# Fitting an antibody to an SCP2 domain

A threonine at the end of a helical stretch marks this site, offering both a surface to pack against and a backbone open to hydrogen bonds. It belongs to an SCP2 domain-containing protein from Eubacteriales, and the binder is an antibody Fv.

Target: MTYAEFFSEIKGKFMEADVSDISEHLAYQFNIVGEAEGIFYVEVKDGAICVEPYEYFDRDAMFTGKAETFMKIAAGKLDPVLAVTLQKLKVEGDIGKALRLKEFIDKKSNSDNES

Starting design: VH: DVQLQESGPSLVKPSQTLSLTCSVTGDSISDHSYSWIRKFPGNRLEYMGYVDDDGDTYYNPSLKSRISITRDTSKNQYYLDLNSVTTEDTATYYCANIDRYYWGQGTLVTVSA VL: DIVLTQSPATLSVTPGNSVSLSCRASQSVYLLLHWYQQKSHESPRLLIKYSSELFSGIPSRFRGRGRGTRFRLSINSVETEDFGMYFCQQLSTRPLTFGGGTKLEIK

This is the structural model for those sequences.
């Protein structure tokens, strides 16, 4: 899997999140190590989400892990909290704001189930 | 439809190695992390360690010199070895899937001279 | 290691009444706490994920709340099948640890 293939897949998953009622400015950096090595950021601002293959210096939290770890999380095969606990995923920065990201993803998933 | 089942001896002598097998059906052990947990007489639970989806292990520091967790993905089994047991290792041993929350039925292992 | 202290150790209740069980962590575990039920001769059964998320198939009379260092499990209108042991588990820091348990028994 190339970085470009990985980024396209992950961007698609993030763009599914409903952040329209979020008033906070949130920024997250992602560092992919090993195969498909690269970086990207996710920004929530003015009720919109932006995902770009660039560094975000003034980020709230930073996540580091292998591409396959992120793909398992996106597929629902690995709980992201457990990934951190099991040290498959490293989190640096504001832990509370990192958990905010999980809330957005979980909320989107619950809405889909109720439809 | 995921099932975990512990197997192994119910009686082990002090100073020997306690060896248990967890057989998993309905799921591939390559896809998830799997653990060993024990419950002592008096209902205290202890998290012993796990093997992750990459085959890497973590051991509770309280057991690190004595514990080994291994797996055989072709048999869809993972294993516990606990060396140099004493009567204080008498417990019910459970295998469990960490992030899907399936548990085996448990197996009582008594360590007695 | 993060120590989880559960209280009370034993709780006697008449079916139909409500109860509340406590779990206190030695340091913040944020929302990263699960609740398990274990009946005699059975394996532990997950009730509540991440402080307050009801696990699939668990009756709505079970409710979790709390964050940081203080957590509670409530059972509204206790039924006879609810008697047994209750454990909290933290997932913040390795090794994962369990509380000492609360025994729920018939009064």
């Amino acid at each position: 899997m190339t970085y470009a293939e990985f980024f396209s897949e992950i961007k698609g998953k993030f763009m599914e999140a409903d952040v329209s009622d979020i008033s906070e400015h949130l920024a997250y950096q992602f560092n992919i190590v090993g195969e498909a090595e690269g970086i990207f950021y996710v920004e929530v601002k003015d009720g919109a989400i932006c995902v770009e293959p660039y560094e975000y210096f003034d980020r709230d939290a930073m996540f580091t892990g292998k591409a396959e770890t992120f793909m398992k999380i996106a597929a629902g095969k690995l709980d992201p909290v457990l990934a951190v606990t099991l040290q498959k995923l490293k989190v640096e920065g504001d832990i509370g704001k990192a958990l905010r990201l999980k809330e957005f993803i979980d909320k989107k998933s619950n809405s889909d189930n109720e439809s | 439809d995921v099932q975990l089942q512990e197997s192994g001896p119910s009686l082990v002598k002090p100073s020997q190695t306690l060896s248990l097998t967890c057989s998993v059906t309905g799921d591939s052990i390559s896809d998830h992390s799997y653990s060993w947990i024990r419950k002592f007489p008096g209902n205290r639970l202890e998290y012993m360690g796990y093997v992750d989806d990459d085959g890497d292990t973590y051991y509770n520091p309280s057991l690190k010199s004595r514990i080994s967790i291994t797996r055989d993905t072709s048999k869809n089994q993972y294993y516990l070895d606990l060396n140099s047991v004493t009567t204080e290792d008498t417990a019910t041993y459970y295998c469990a899937n960490i992030d899907r929350y399936y548990w085996g039925q448990g197996t009582l292992v008594t360590v007695s001279a | 290691d993060i120590v989880l202290t559960q209280s009370p150790a034993t709780l006697s209740v008449t079916p139909g009444n409500s109860v509340s069980l406590s779990c206190r962590a030695s340091q913040s575990v944020y929302l990263l706490l699960h609740w398990y039920q274990q009946k005699s001769h059975e394996s532990p059964r997950l009730l509540i994920k991440y402080s307050s998320e009801l696990f699939s198939g668990i009756p709505s009379r079970f409710r979790g709340r709390g964050r940081g260092t203080r957590f509670r499990l409530s059972i509204n209108s206790v039924e006879t099948e609810d008697f047994g042991m209750y454990f909290c588990q933290q997932l913040s820091t390795r090794p994962l640890t369990f509380g000492g348990g609360t025994k729920l028994e018939i009064k």

All structures and outcomes here are computed, and none has been tested experimentally. Binder residues carry H: (heavy chain) or L: (light chain), target residues have no prefix, and numbering is sequential along each chain.

The threonine is T85. It sits with V81, L82 and L86 in a largely nonpolar patch, with I95 and L99 toward the light chain and K72 and K88 toward the heavy. Each variant is built on and compared with the incumbent, the best design so far.

## L:L91K

Problem: How does L:L91K, in CDR-L3, compare with the starting design?

Solution: It is strongly disfavored by the calculation. The leucine's backbone hydrogen-bonds to T85, whereas the lysine variant cannot be placed reliably on the target. A charge beside the nonpolar patch is plausibly costly, but the uncertain structure cannot confirm this.

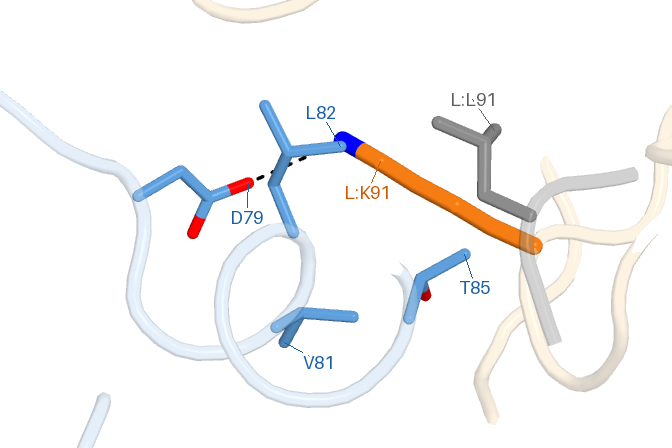
L:L91K near D79, V81, L82 and T85, with the old side chain gray, the new one orange and target residues blue. Throughout, dashed lines are the polar contacts of just the one model drawn; the text goes by what most predictions agree on, which may be fewer bonds.

## H:I98M + L:S92T

Problem: What comes of pairing H:I98M in CDR-H3 with L:S92T in CDR-L3?

Solution: The pair outperforms in silico and becomes the incumbent. Methionine rests on L82 as isoleucine does, and neither residue at L:92 makes steady contact. H:Y50 moves its hydrogen bond from the backbone of L86 to that of T85, while L:L91 loses its own. H:D52 now packs against L86, and L:Y30 against G96. Flexible methionine may let the interface settle, but neither substitution can be credited separately.

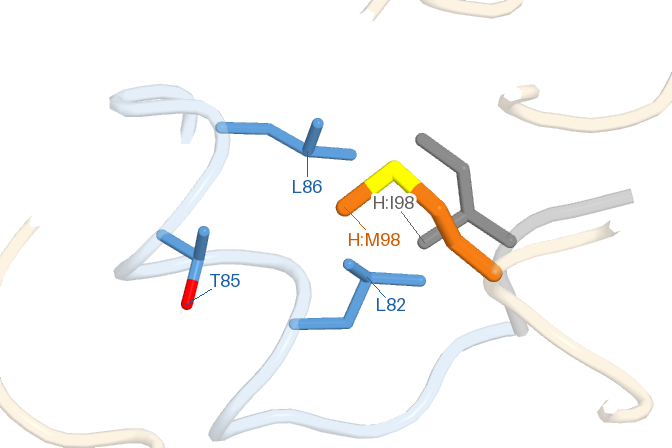
H:I98M beside L82, T85 and L86.

## L:T93Q

Problem: Does L:T93Q, in CDR-L3, make a difference?

Solution: The predicted effect is neutral, so the incumbent stays. Neither polar side chain engages the target consistently, which probably explains the tolerance.

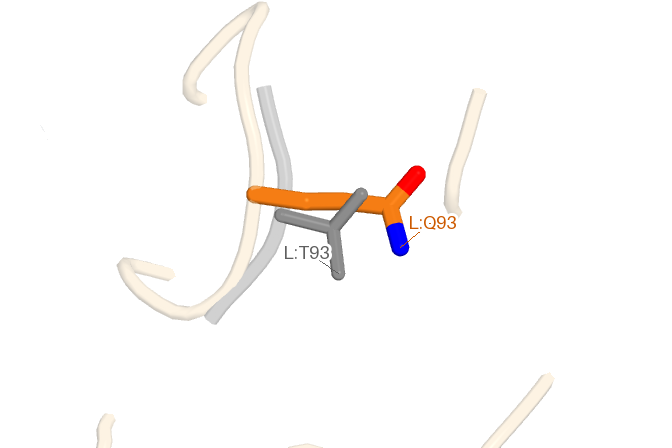
L:T93Q, with no target residue near enough to draw.

## L:L32N + L:L96M

Problem: How does L:L32N in CDR-L1 fare together with L:L96M in CDR-L3?

Solution: The variant underperforms in silico and is dropped. L:L32 lies against V81 and L99, but asparagine only grazes V81. Methionine preserves the L:96 packing against T85. The binder shifts, restoring the L:L91 hydrogen bond but losing the H:Y50–T85, H:D52–L86 and L:Y30–G96 contacts. A polar amide facing nonpolar residues is the likelier cause, though it is not tested alone.

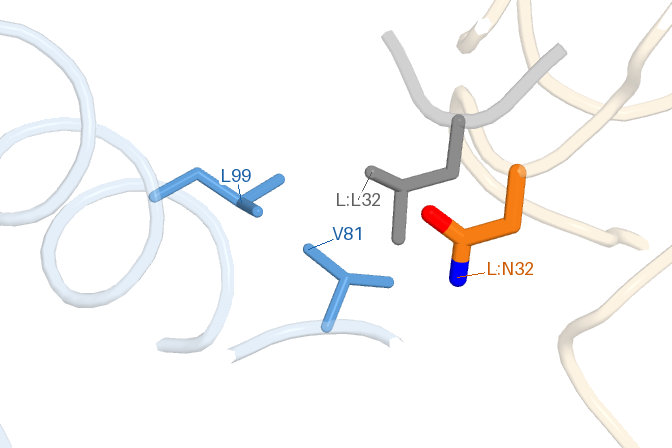
L:L32N beside V81 and L99.

## L:Y30K + L:L91N

Problem: What happens with L:Y30K in CDR-L1 and L:L91N in CDR-L3?

Solution: The predicted effect is strongly negative. Tyrosine covers I95, G96 and L99, while lysine keeps only I95. Asparagine makes a backbone hydrogen bond to T85, where leucine just brushes V81 and T85. Salt bridges rearrange around K72 and K88, H:Y50 loses its bond to T85, and L:L32 leaves L99. Both substitutions put polar groups near nonpolar surface, so either could be responsible.

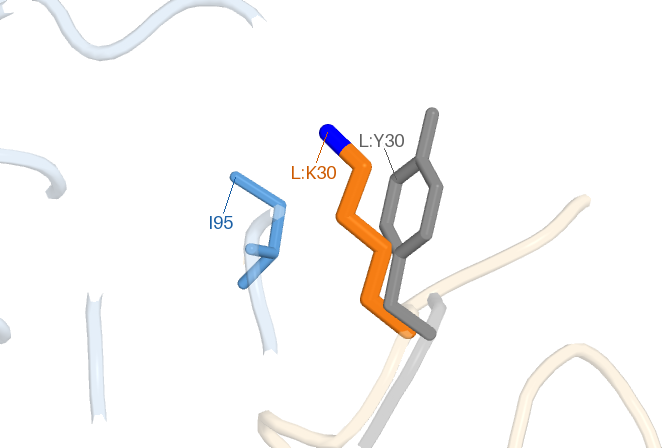
L:Y30K beside I95, with the old binder overlaid on the new pose.

## H:S33A

Problem: What does H:S33A, which removes a hydroxyl from CDR-H1, do?

Solution: It is favored by the calculation and joins the incumbent. Both residues pack against L86, so the contacts alone do not explain the gain. A methyl group presumably suits leucine better than a hydroxyl, which is costly to bury without a partner.

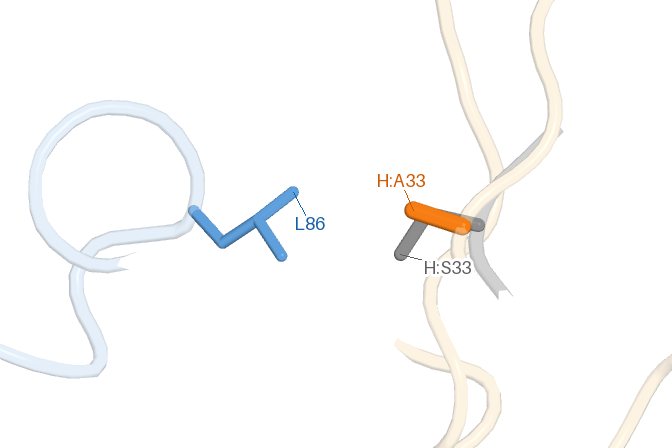
H:S33A beside L86.

## L:T92L

Problem: How does a second change at this CDR-L3 position, L:T92L, fare?

Solution: Leucine outperforms threonine in silico and is carried forward. Threonine has no lasting contact, while leucine just reaches I95. It may extend the nonpolar edge of the interface, although so light a touch is only a partial explanation.

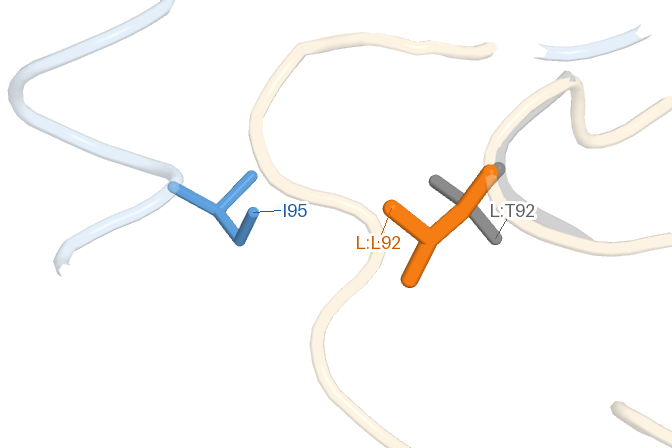
L:T92L beside I95.

## L:R94G

Problem: What follows from L:R94G, which removes a CDR-L3 side chain?

Solution: The calculation disfavors it. Arginine hydrogen-bonds to the T85 backbone and lies along T85 and Q87, and glycine retains none of this. The loss probably reflects the missing reach and hydrogen-bond donor, perhaps with a looser loop as well.

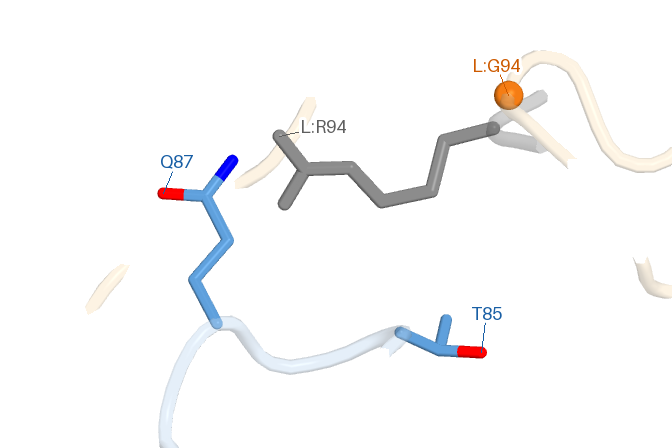
L:R94G beside T85 and Q87.

## L:Y30L

Problem: How does L:Y30L, aromatic to aliphatic in CDR-L1, compare?

Solution: Leucine underperforms in silico, and tyrosine stays. The new side chain still meets I95 and L99 but misses G96. Glycine leaves helix backbone exposed, and a flat ring probably covers it better than a branched chain does.

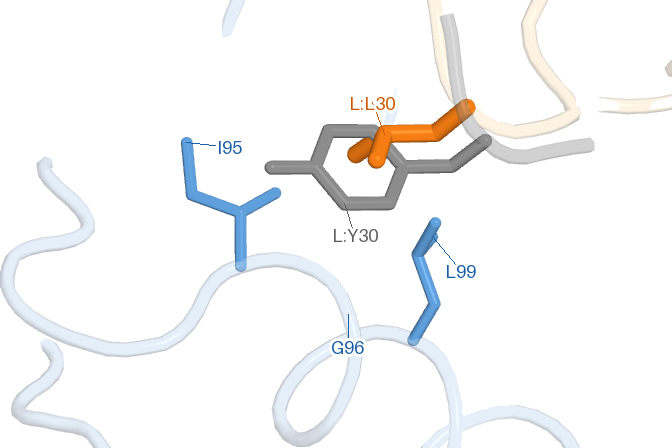
L:Y30L beside I95, G96 and L99.

## H:D53R

Problem: What does the charge reversal H:D53R do in CDR-H2?

Solution: The predicted effect is about nil, and the incumbent stands. Aspartate forms salt bridges with K72 and K88, whereas arginine brings a like charge near K72. However, H:D56 now pairs with K88. Neighboring aspartates seem able to compensate, and exposed ion pairs often contribute little.

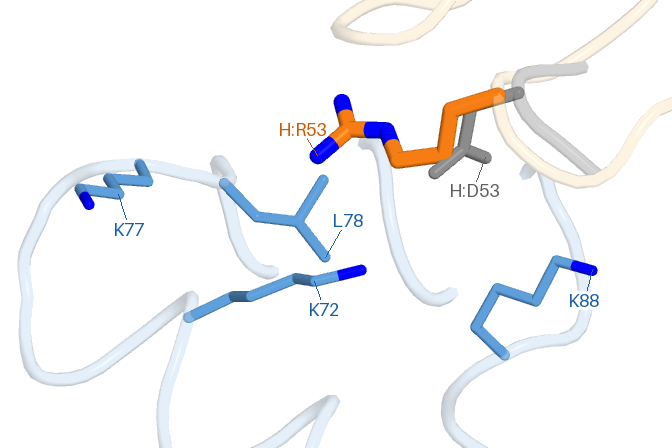
H:D53R near K72, K77, L78 and K88.

## L:L91Y

Problem: How does an aromatic ring fare in CDR-L3, as L:L91Y?

Solution: This variant is disfavored by the calculation. Tyrosine presses against V81 and L82, where leucine only skims V81 and T85, but L:R94 loses its hydrogen bond to the T85 backbone. The extra bulk may disturb how the loop sits, so more contact need not mean a better fit.

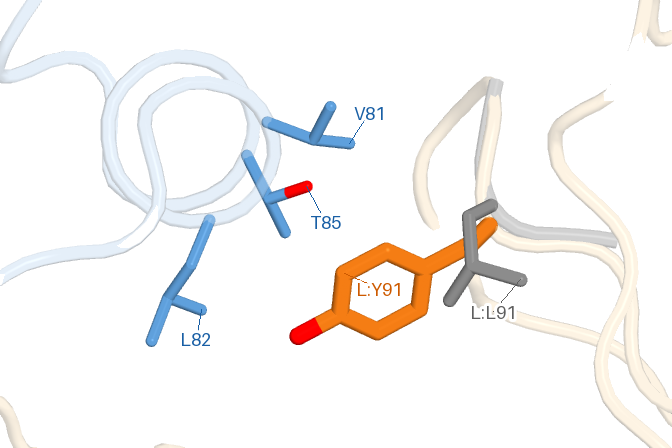
L:L91Y beside V81, L82 and T85.

## H:A33L + L:L91Y

Problem: What if H:A33L, in CDR-H1, accompanies L:L91Y?

Solution: The pair underperforms in silico by a wide margin. H:L33 reaches L82 as well as L86, while L:Y91 packs against V81 and makes a backbone hydrogen bond to T85. The H:Y50–T85 bond and H:D52–L86 packing disappear, and H:D54 approaches the like-charged E68. Since L:L91Y alone costs less, H:A33L appears to add harm in this setting, probably by crowding the space around L86.

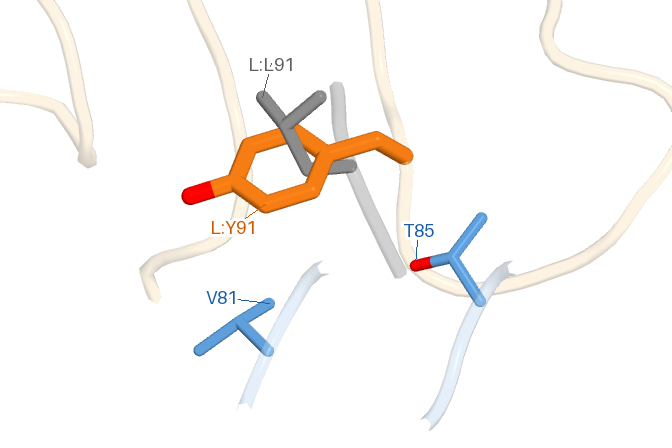
L:L91Y in the double variant, beside V81 and T85.

## L:L92D

Problem: What is the effect of an acid in CDR-L3, through L:L92D?

Solution: The predicted effect is negative, so leucine remains. Aspartate gives up the light contact with I95, L:Y30 comes off G96, and H:D54 nears E68. Together with the earlier gain over threonine, this suggests that a nonpolar residue here supports the packing around I95.

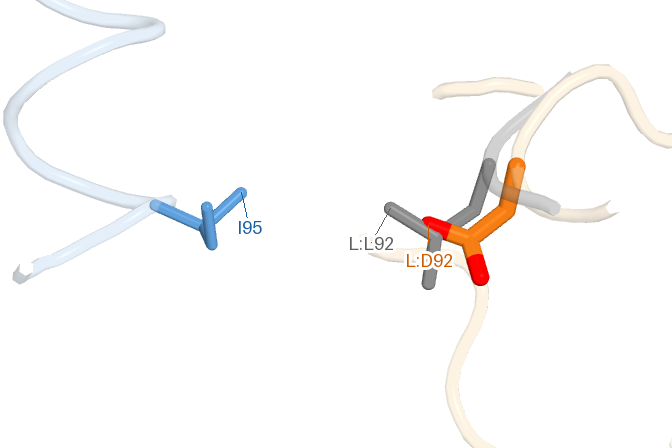
L:L92D beside I95.

## H:D53Q + L:Y30M

Problem: How do H:D53Q in CDR-H2 and L:Y30M in CDR-L1 fare together?

Solution: The calculation strongly disfavors them. Glutamine trades the K72 and K88 salt bridges for a hydrogen bond to the K77 backbone, and methionine keeps I95 but not G96 or L99. The binder moves, losing the H:Y50–T85 bond and the L:L32–L99 and L:Y50–D79 packing. H:D54 and H:D56 pick up the lysines, though H:D54 also nears E68. Given that H:53 tolerates arginine, the missing ring is the stronger suspect, but this variant cannot separate the two.

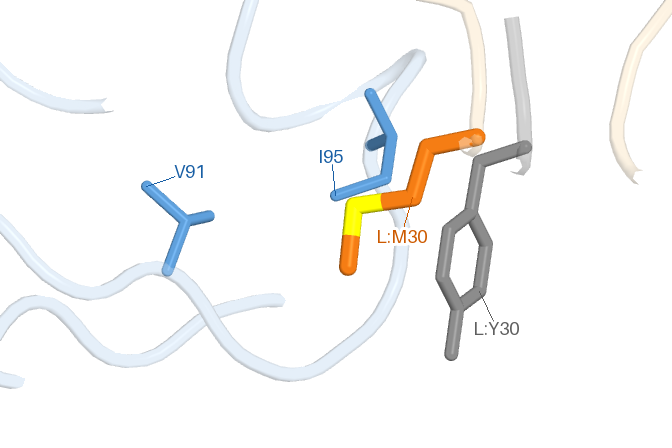
L:Y30M near V91 and I95, with the old binder overlaid on the new pose.

## L:Y50K

Problem: What results from L:Y50K in CDR-L2?

Solution: It underperforms in silico and is set aside. Tyrosine hydrogen-bonds to D79 and packs against D79, V81 and K102. Lysine forms a salt bridge with D79, but loses the packing and sits near the positive K102. This mixed surface seems to suit an uncharged ring with a polar tip.

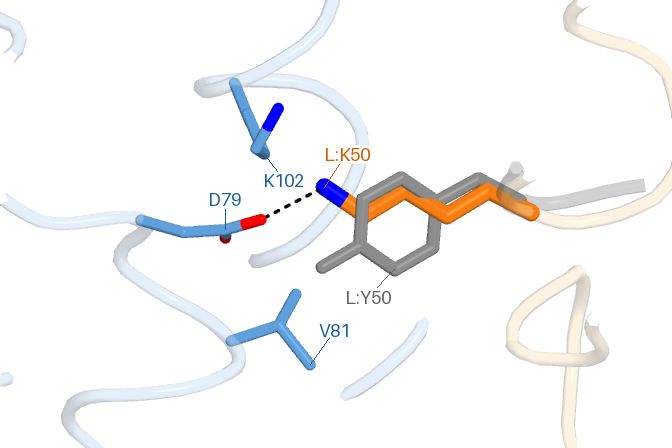
L:Y50K beside D79, V81 and K102.

## L:K49R + L:R94K

Problem: What happens with L:K49R in the framework and L:R94K in CDR-L3?

Solution: The calculation is essentially indifferent, and the incumbent is kept. At L:49, a faint contact with D79 becomes a salt bridge, possibly offset by the nearby K102. At L:94, lysine keeps the packing and backbone hydrogen bond at T85 but loses Q87. Both swaps may be harmless, or their effects may cancel.

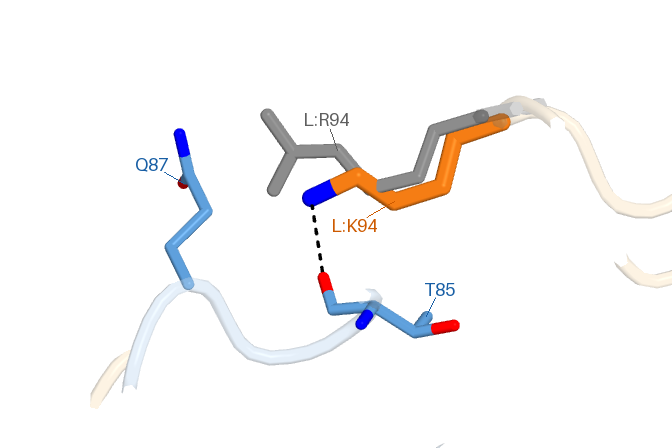
L:R94K beside T85 and Q87.

## The resulting design

The best design carries H:S33A + H:I98M + L:S92L, the last reached by way of threonine. It far outperforms the start in silico, and its interface is predicted with confidence.

Final design: VH: DVQLQESGPSLVKPSQTLSLTCSVTGDSISDHAYSWIRKFPGNRLEYMGYVDDDGDTYYNPSLKSRISITRDTSKNQYYLDLNSVTTEDTATYYCANMDRYYWGQGTLVTVSA VL: DIVLTQSPATLSVTPGNSVSLSCRASQSVYLLLHWYQQKSHESPRLLIKYSSELFSGIPSRFRGRGRGTRFRLSINSVETEDFGMYFCQQLLTRPLTFGGGTKLEIK

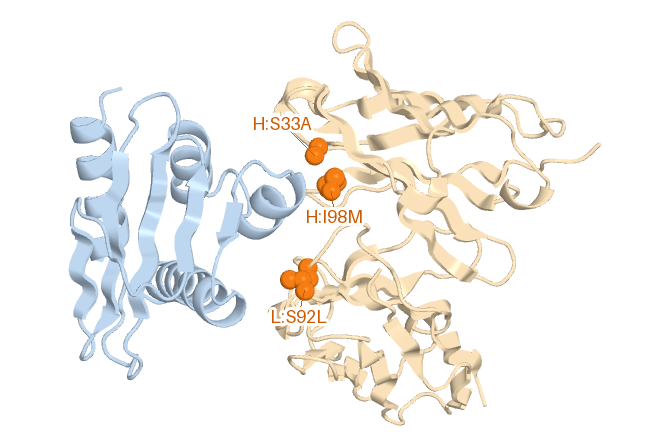
The final complex, with the target pale blue, the binder pale orange and side chains that differ from the start as orange spheres.

## What this target wants

The predictions favor closely fitted nonpolar packing over V81, L82 and L86. That means a small alanine at H:33, leucines at L:32 and L:91, and methionine at H:98, though the support for L:32 and H:98 comes only from paired substitutions. T85 is held by packing from L:L96 and by hydrogen bonds to its backbone from H:Y50 and a long basic residue at L:94.

On the flanks, the predictions favor tyrosine at L:30 across I95, G96 and L99, leucine nearby at L:92, and tyrosine at L:50 against D79, V81 and K102. The CDR-H2 aspartates complement K72 and K88, although H:53 tolerates a charge reversal, and L:93 accepts another polar residue.

The changes to avoid, by these calculations, are charge or extra bulk at L:91, crowding at H:33, an acid at L:92, glycine at L:94, and loss of the ring at L:30 or L:50. A new salt bridge is not expected to repay lost packing.